# Editing a minibinder against an Rrf2 family transcriptional regulator

The target was an Rrf2 family transcriptional regulator from Planctomycetota: MLVSARVHYASIALAELARCQSNVAPVAVREITAKHDIPGPFLVQILQALRSAGWVQSIRGSQGGYRLIADPAELTLLEIADAIGCAETSCGKENGPDQKTLLERELQGTWDRASDAWRRVLGGITLAEIVERASADDGTMFYI

The starting design was a 70-residue minibinder: SPSPILEKYEEEVADIMDDLKQFMTKKQFKEFKKEFKAAKDSGAFDGFEDMDEILKKMLAIMEAVMARNN

This is the structural model for those sequences.
């Protein structure tokens, strides 16, 4: 999988909050877990990370839940991946230019080009675009 | 009993409490709060450095409570 489960479900949670943005009531954690079949403890960890990123607000109480603070038209999938996922690679760490073999430099250059392409694609896609396309594909009526 | 790390993340802990409550029965959540308080009073959170460590411990307490009651 090109993105971690953490980034994947964080994107789903943000998309769900964006879809419900016009609602008066905040979205309960249980609504997200039930709709998208996400383990409760996993979603709780994700929501804490999203709150730390400043993208969601928690509302306490019996009618509480979460609201989106971020503008879905300005939040890119790249920003989500960078903030929620670790951008570390499983390839070896760089120790300095003089400690790399020629083969290692060539492979790293290839990995860097792949990473740049991946970042370019995700940086061009907003949360709002995902929500809009999912609504159109599902046959859901557009907002007016 | 003051825990500096729990004081620092007091609002996050409260938010997490409300979240976890949704996955427990009333009886389970009452027991979870007792276990969390006991862990706090015993110093189990002392030496933690960030919210991730706090959350991991809270989830472990919840798992133990749910295993005992189901």
């Amino acid at each position: 999988m090109l993105v971690s489960a953490r980034v994947h479900y964080a994107s789903i949670a943000l998309a769900e909050l964006a879809r419900c943005q016009s609602n008066v009531a905040p979205v309960a954690v249980r609504e997200i877990t039930a709709k998208h079949d996400i383990p409760g403890p996993f979603l709780v960890q994700i929501l804490q990370a999203l709150r730390s990123a400043g993208w969601v607000q928690s509302i306490r109480g019996s009618q509480g839940g979460y609201r989106l603070i971020a503008d879905p038209a300005e939040l890119t999938l790249l920003e989500i991946a960078d903030a929620i996922g670790c951008a570390e690679t499983s390839c070896g760490k760089e120790n300095g230019p003089d400690q790399k073999t020629l083969l290692e430099r060539e492979l790293q250059g290839t990995w860097d080009r792949a990473s740049d392409a991946w970042r370019r694609v995700l940086g061009g896609i907003t949360l709002a675009e995902i929500v809009e396309r999912a609504s159109a594909d599902d046959g859901t009526m557009f907002y007016i | 009993s003051p825990s500096p790390i729990l004081e620092k993340y007091e609002e996050e802990v409260a938010d997490i409490m409300d979240d976890l409550k949704q996955f427990m029965t009333k009886k389970q959540f009452k027991e979870f709060k007792k276990e969390f308080k006991a862990a706090k009073d015993s110093g189990a959170f002392d030496g933690f450095e960030d919210m991730d460590e706090i959350l991991k411990k809270m989830l472990a307490i919840m798992e133990a409570v749910m295993a005992r009651n189901n």

All structures and outcomes here came from computation, and no affinity was measured.

The site had a largely nonpolar patch around target Val29, Gly40, Pro41 and Val44, bordered by Gln45 and Gln48, and a basic region formed by Arg51 and the loop residue Arg60. Binder helix 1 spanned both, presenting Glu11, Asp15 and Asp18 to the basic region and Asp19, Leu20, Gln22 and Phe23 to the patch. From binder helix 3, Leu55, Leu59 and Met62 lay along the target helix bearing Pro41 and Gln45.

1. With the starting design as the baseline, Ala14 to Phe together with Leu59 to Phe left predicted affinity about the same. Binder Ala14 had rested against target Arg60, whereas Phe14 found no stable partner. Binder Phe59 kept target Gln45 and exchanged Pro41 for Val44 and Gln48. Elsewhere, binder Asp15 lost its salt bridge to target Arg51. Gains and losses may have cancelled, and neither edit was kept.

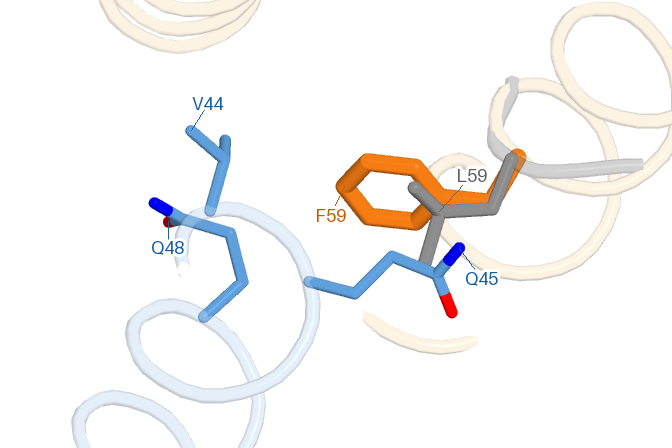
Leu59 to Phe near target Val44, Gln45 and Gln48, with the old binder laid onto the new pose, the old side chain gray, the new one orange and target residues blue. Here and below, any dashes link polar atoms that lie close in one sampled model; only those that persist from model to model count as bonds in the text.

2. With Glu12 to Leu and Leu20 to Gln introduced, modelled affinity fell sharply, and the binder could not be placed reliably. Binder Glu12 had lain against target Gln48 and Arg51, and binder Leu20 against target Val44. Removing an acid near an arginine or setting an amide against a valine could each be costly, but this candidate did not separate them. Both were dropped.

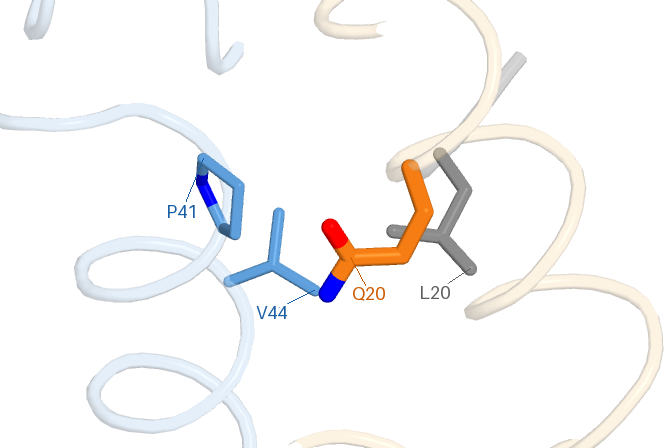
Leu20 to Gln, with target Pro41 and Val44.

3. The bottom line on Ala14 to Gly with Phe23 to Tyr was much poorer predicted binding, and the pair was discarded. There was no trustworthy pose from which to read new contacts. Binder Phe23 had sat among target Val29, Arg30, Thr33 and Gly40, where an added hydroxyl might fit badly. Glycine removed the methyl group beside target Arg60 and also tends to destabilize helices, so either edit could have been responsible.

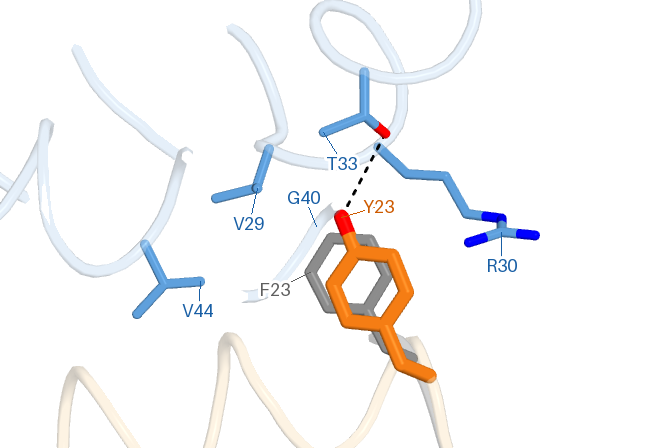
Phe23 to Tyr among target Val29, Arg30, Thr33, Gly40 and Val44.

4. For Phe23 to Gln alone, computed affinity was compromised. Binder Gln23 still touched target Val29 and Gly40 and made a hydrogen bond to the Gly40 backbone, but it no longer reached Arg30 or Thr33. Binder Gln22 also lost its hydrogen bond to the target Arg30 backbone. The new polar contact apparently did not repay the loss of nonpolar surface, and Phe23 stayed.

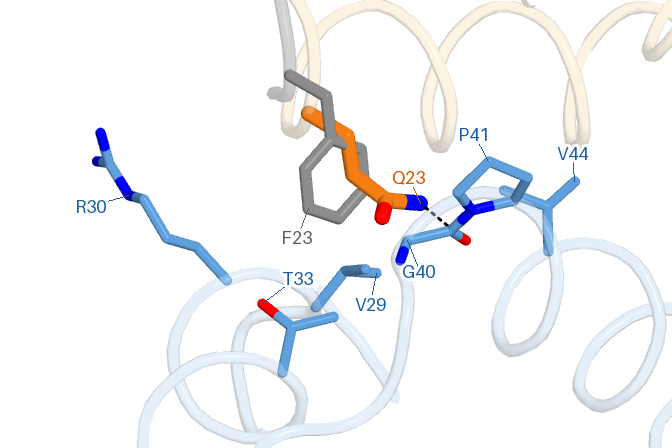
Phe23 to Gln, with target Val29, Arg30, Thr33, Gly40, Pro41 and Val44.

5. Next came Glu11 to Asp, predicted to do essentially nothing to binding. The shorter acid preserved the salt bridge with target Arg60, although the backbone hydrogen bond to that residue disappeared. This suggested that the charge pair could tolerate a change in side-chain length. The working design retained Glu11.

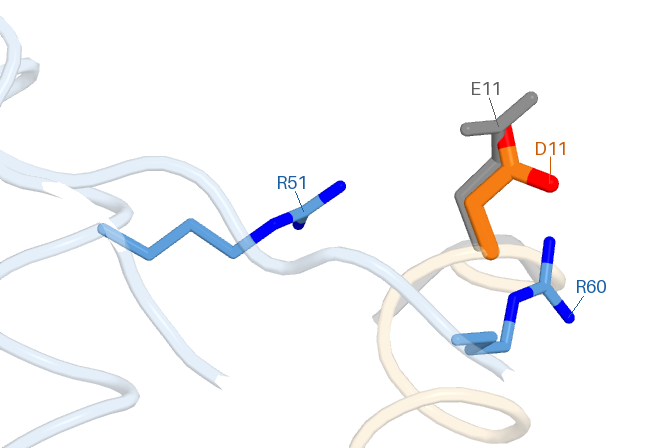
Glu11 to Asp, with target Arg51 and Arg60.

6. Against the working design, Leu59 to Met kept expected affinity near baseline. Binder Leu59 had contacted target Pro41 and Gln45, while methionine lay against Val44 and Gln45. A flexible hydrophobic side chain of similar size seemed able to cover this helix face about equally well, and the edit was not adopted.

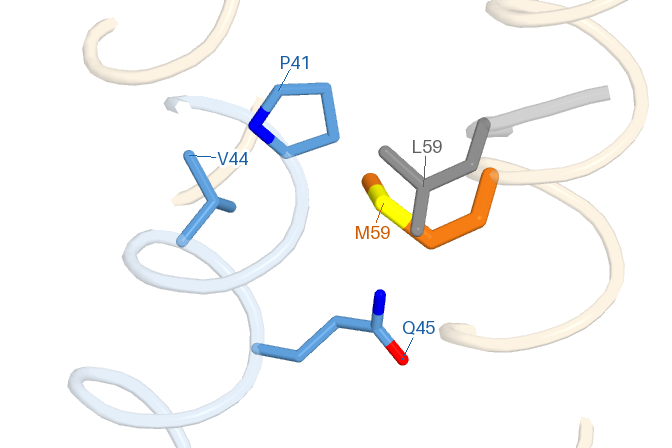
Leu59 to Met beside target Pro41, Val44 and Gln45.

7. With Gln22 to Ile in place, predicted affinity held steady. Binder Gln22 had touched target Val29 and hydrogen-bonded to the Arg30 backbone. Isoleucine leaned on both residues and bonded to Arg30 through its own backbone, so the side-chain amide appeared dispensable when such a link survived. The working design was unchanged.

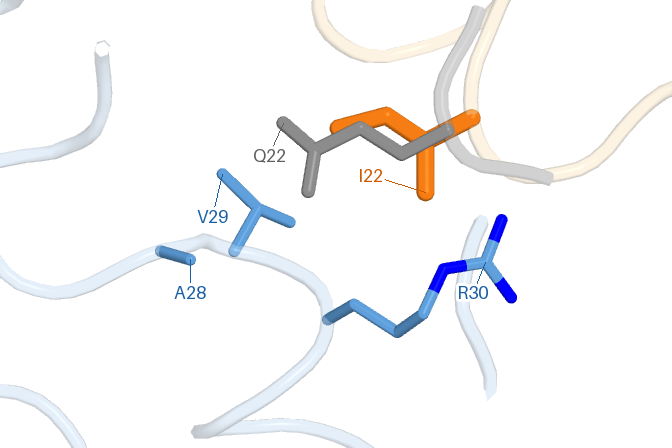
Gln22 to Ile, with target Ala28, Val29 and Arg30.

8. The verdict on Ala14 to Leu was improved binding in the model. Both side chains met target Arg60, but leucine could plausibly cover more of the arginine's aliphatic stem, which the bulky Phe14 of candidate 1 had not held. Binder Asp19 also gained a salt bridge with target Arg51, while binder Gln22 slipped off target Val29. Leu14 entered the working design.

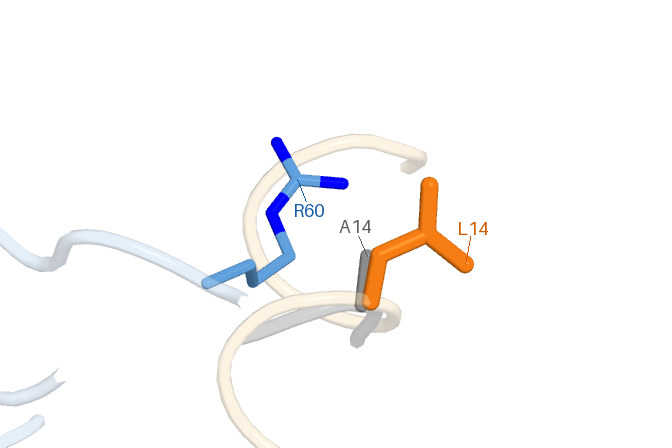
Ala14 to Leu beside target Arg60.

9. For Leu59 to Thr, predicted affinity was severely compromised. Binder Thr59 kept the contact with target Pro41 but lost Gln45, and binder Asp19 lost its salt bridge to target Arg51. Since methionine had been tolerated here, as had phenylalanine within a pair of edits, threonine was probably too small and polar to cover the surface. Leu59 remained.

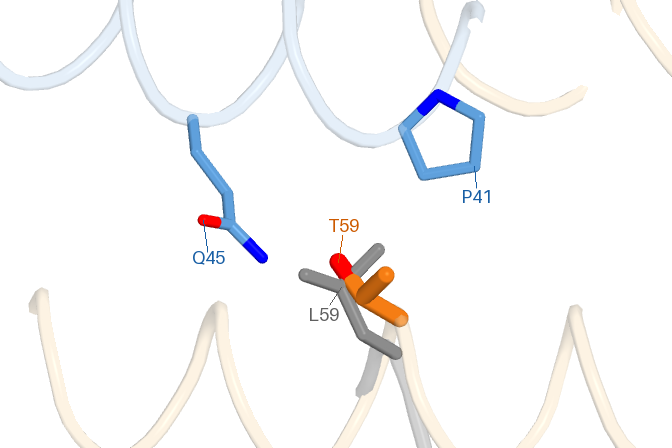
Leu59 to Thr, with target Pro41 and Gln45.

10. Leu55 to Gln was examined next, and the prediction was greatly reduced binding. Like leucine in the working design, glutamine lay against target Gln45 and Gln48, and it added a hydrogen bond to the Val44 backbone. The contacts alone therefore did not explain the drop. Partly burying an amide, or weakening the binder's own hydrophobic packing, might have been the cost. The edit was rejected.

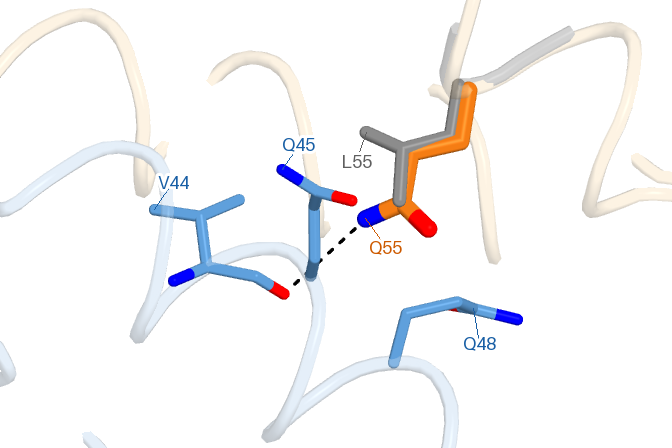
Leu55 to Gln near target Val44, Gln45 and Gln48.

11. Relative to the working design, Ile16 to Leu lowered computed affinity. Binder Ile16 had rested on target Gln48, whereas leucine only grazed target Val44. The two side chains are isomers, so the likely cause was shape, with the shifted branch point directing the bulk away from Gln48. Ile16 was retained.

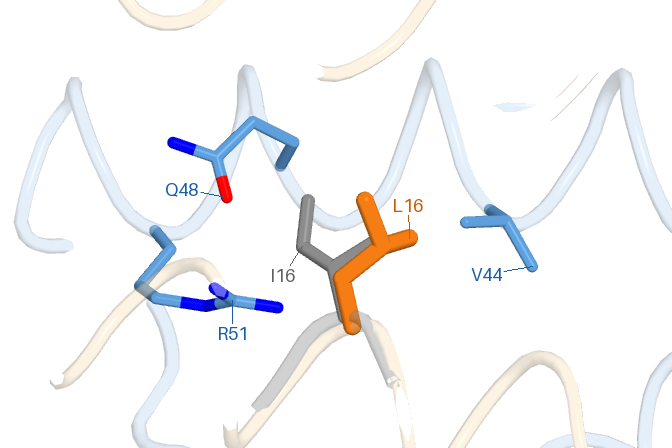
Ile16 to Leu, with target Val44, Gln48 and Arg51.

12. When Glu11 to Gln was introduced, modelled affinity fell. The salt bridge with target Arg60 gave way to a glancing contact. Aspartate had kept the charge at a shorter length and been tolerated, while glutamine kept the length without the charge, which pointed to charge as the useful property. Glu11 stayed.

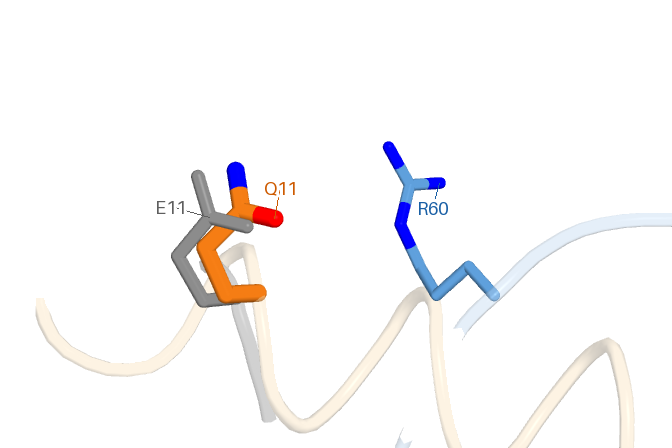
Glu11 to Gln beside target Arg60.

13. The net result of Asp19 to Leu with Phe23 to Leu was poorer predicted binding. Binder Leu19 kept target Val29 and Val44 and reached Leu47, but gave up the salt bridge to Arg51 and the hydrogen bond to Tyr66. Binder Leu23 retained target Val29 and Gly40 but not Thr33. The lost polar bonds were a plausible cause, although this candidate could not apportion the effect. The pair was set aside.

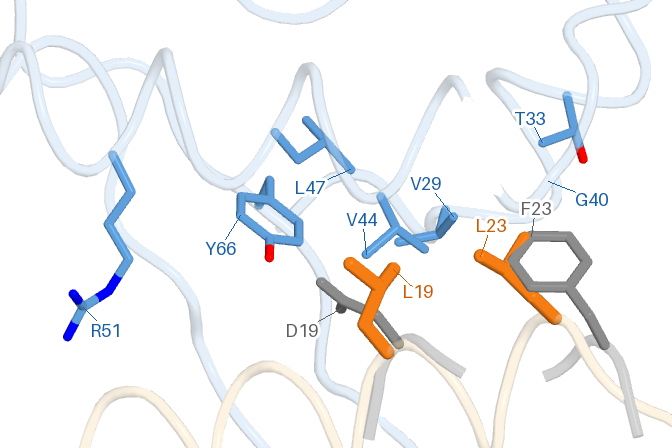
Asp19 to Leu and Phe23 to Leu, with target Val29, Thr33, Gly40, Val44, Leu47, Arg51 and Tyr66.

14. For Asp19 to Val on its own, expected affinity was compromised. Valine touched target Val29 and Tyr66 but lost Val44, and it could neither pair with Arg51 nor accept the Tyr66 hydrogen bond. As in the preceding candidate, binder Gln22 lost its bond to the target Arg30 backbone. Despite its nonpolar neighbours, this position seemed to need a carboxylate, and Asp19 was kept.

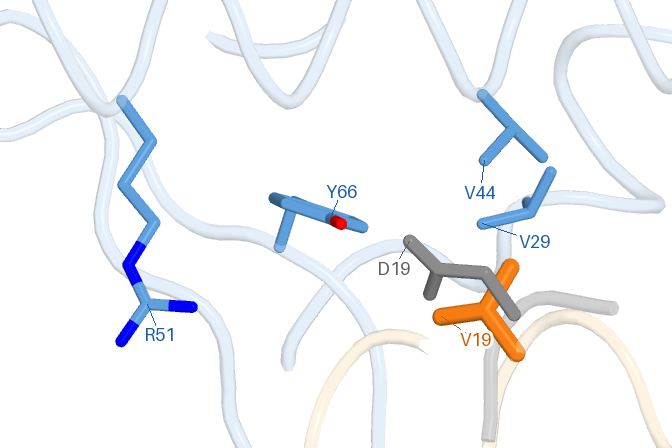
Asp19 to Val among target Val29, Val44, Arg51 and Tyr66.

15. The next candidate carried Gln22 to Trp, which was predicted to reduce binding. The indole lay against target Arg30, but the hydrogen bond to that residue's backbone was gone. The tolerated isoleucine had maintained a hydrogen bond to Arg30, so the missing link or the ring's bulk may have made the difference. Gln22 remained.

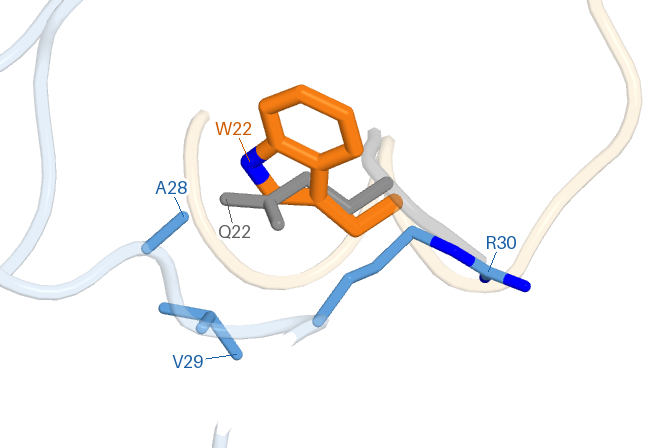
Gln22 to Trp near target Ala28, Val29 and Arg30.

16. With the working design as the baseline, Met62 to Phe raised predicted affinity. Target Pro41 was the partner both before and after, so any gain presumably lay in the quality of that contact. Aromatic rings often stack well on proline, and phenylalanine has less flexibility to lose than methionine. Phe62 joined Leu14 in the working design.

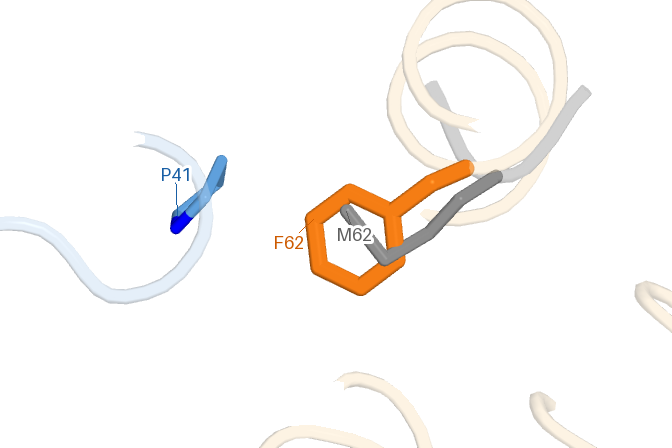
Met62 to Phe beside target Pro41.

17. With Phe23 to Leu and Met66 to Val introduced, computed affinity rose. Binder Leu23 again kept target Val29 and Gly40 and lost Thr33, while binder Leu59 gained a contact with target Val44. Binder residue 66 had no persistent target contact as either methionine or valine. A subtle resettling of the helices was possible, but the contacts gave no clear explanation and neither edit could be credited alone. Both were carried forward.

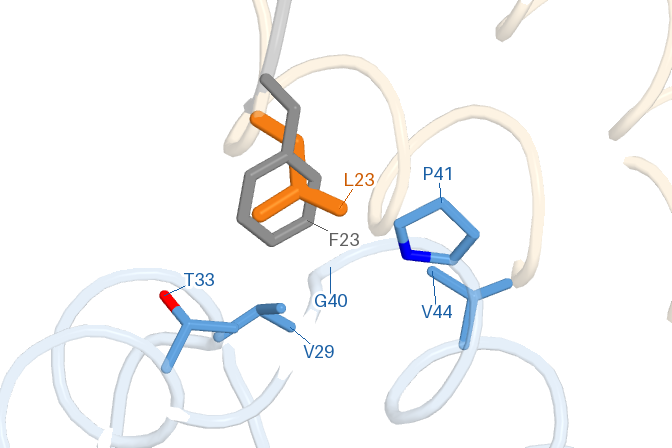
Phe23 to Leu, with target Val29, Thr33, Gly40, Pro41 and Val44.

The best design was candidate 17, which combined Ala14 to Leu, Phe23 to Leu, Met62 to Phe and Met66 to Val. Its interface was modelled with confidence, and it was predicted to bind far better than the starting design.

Its sequence was: SPSPILEKYEEEVLDIMDDLKQLMTKKQFKEFKKEFKAAKDSGAFDGFEDMDEILKKMLAIFEAVVARNN

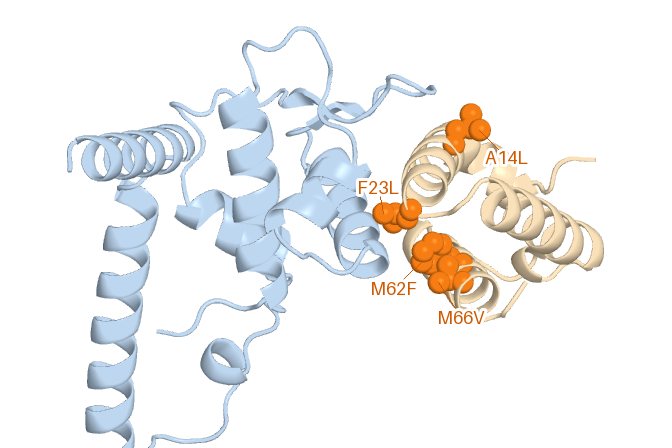
The whole final complex, with the target pale blue, the binder pale orange and the side chains that differ from the start as orange spheres.

The predictions favored a binder that met the target's basic region with acids on helix 1. Binder position 11 needed a negative charge for target Arg60, from either glutamate or aspartate, and position 19 favored aspartate, which linked target Arg51 and Tyr66. Binder Asp15 engaged target Arg51, Ser58 and Arg60, and binder Asp18 the target Gly61 backbone, although neither acid was tested by an edit. Beside them, leucine at binder position 14 suited target Arg60 better than alanine did.

Across the nonpolar patch and its glutamine border, the predictions favored well-fitted hydrophobic side chains on the binder: isoleucine at 16, leucine at 55, leucine or a comparably large residue at 59, and phenylalanine at 62 against target Pro41. Binder position 23 accepted phenylalanine or, alongside Val66, leucine. Binder Leu20 covered target Val44 but was tested only in a pair, and binder position 22 did best with residues that preserved a hydrogen bond to target Arg30. The changes to avoid were removing the charge at 11 or 19, putting tryptophan at 22, and placing polar side chains at 23, 55 or 59, even where they offered a new hydrogen bond.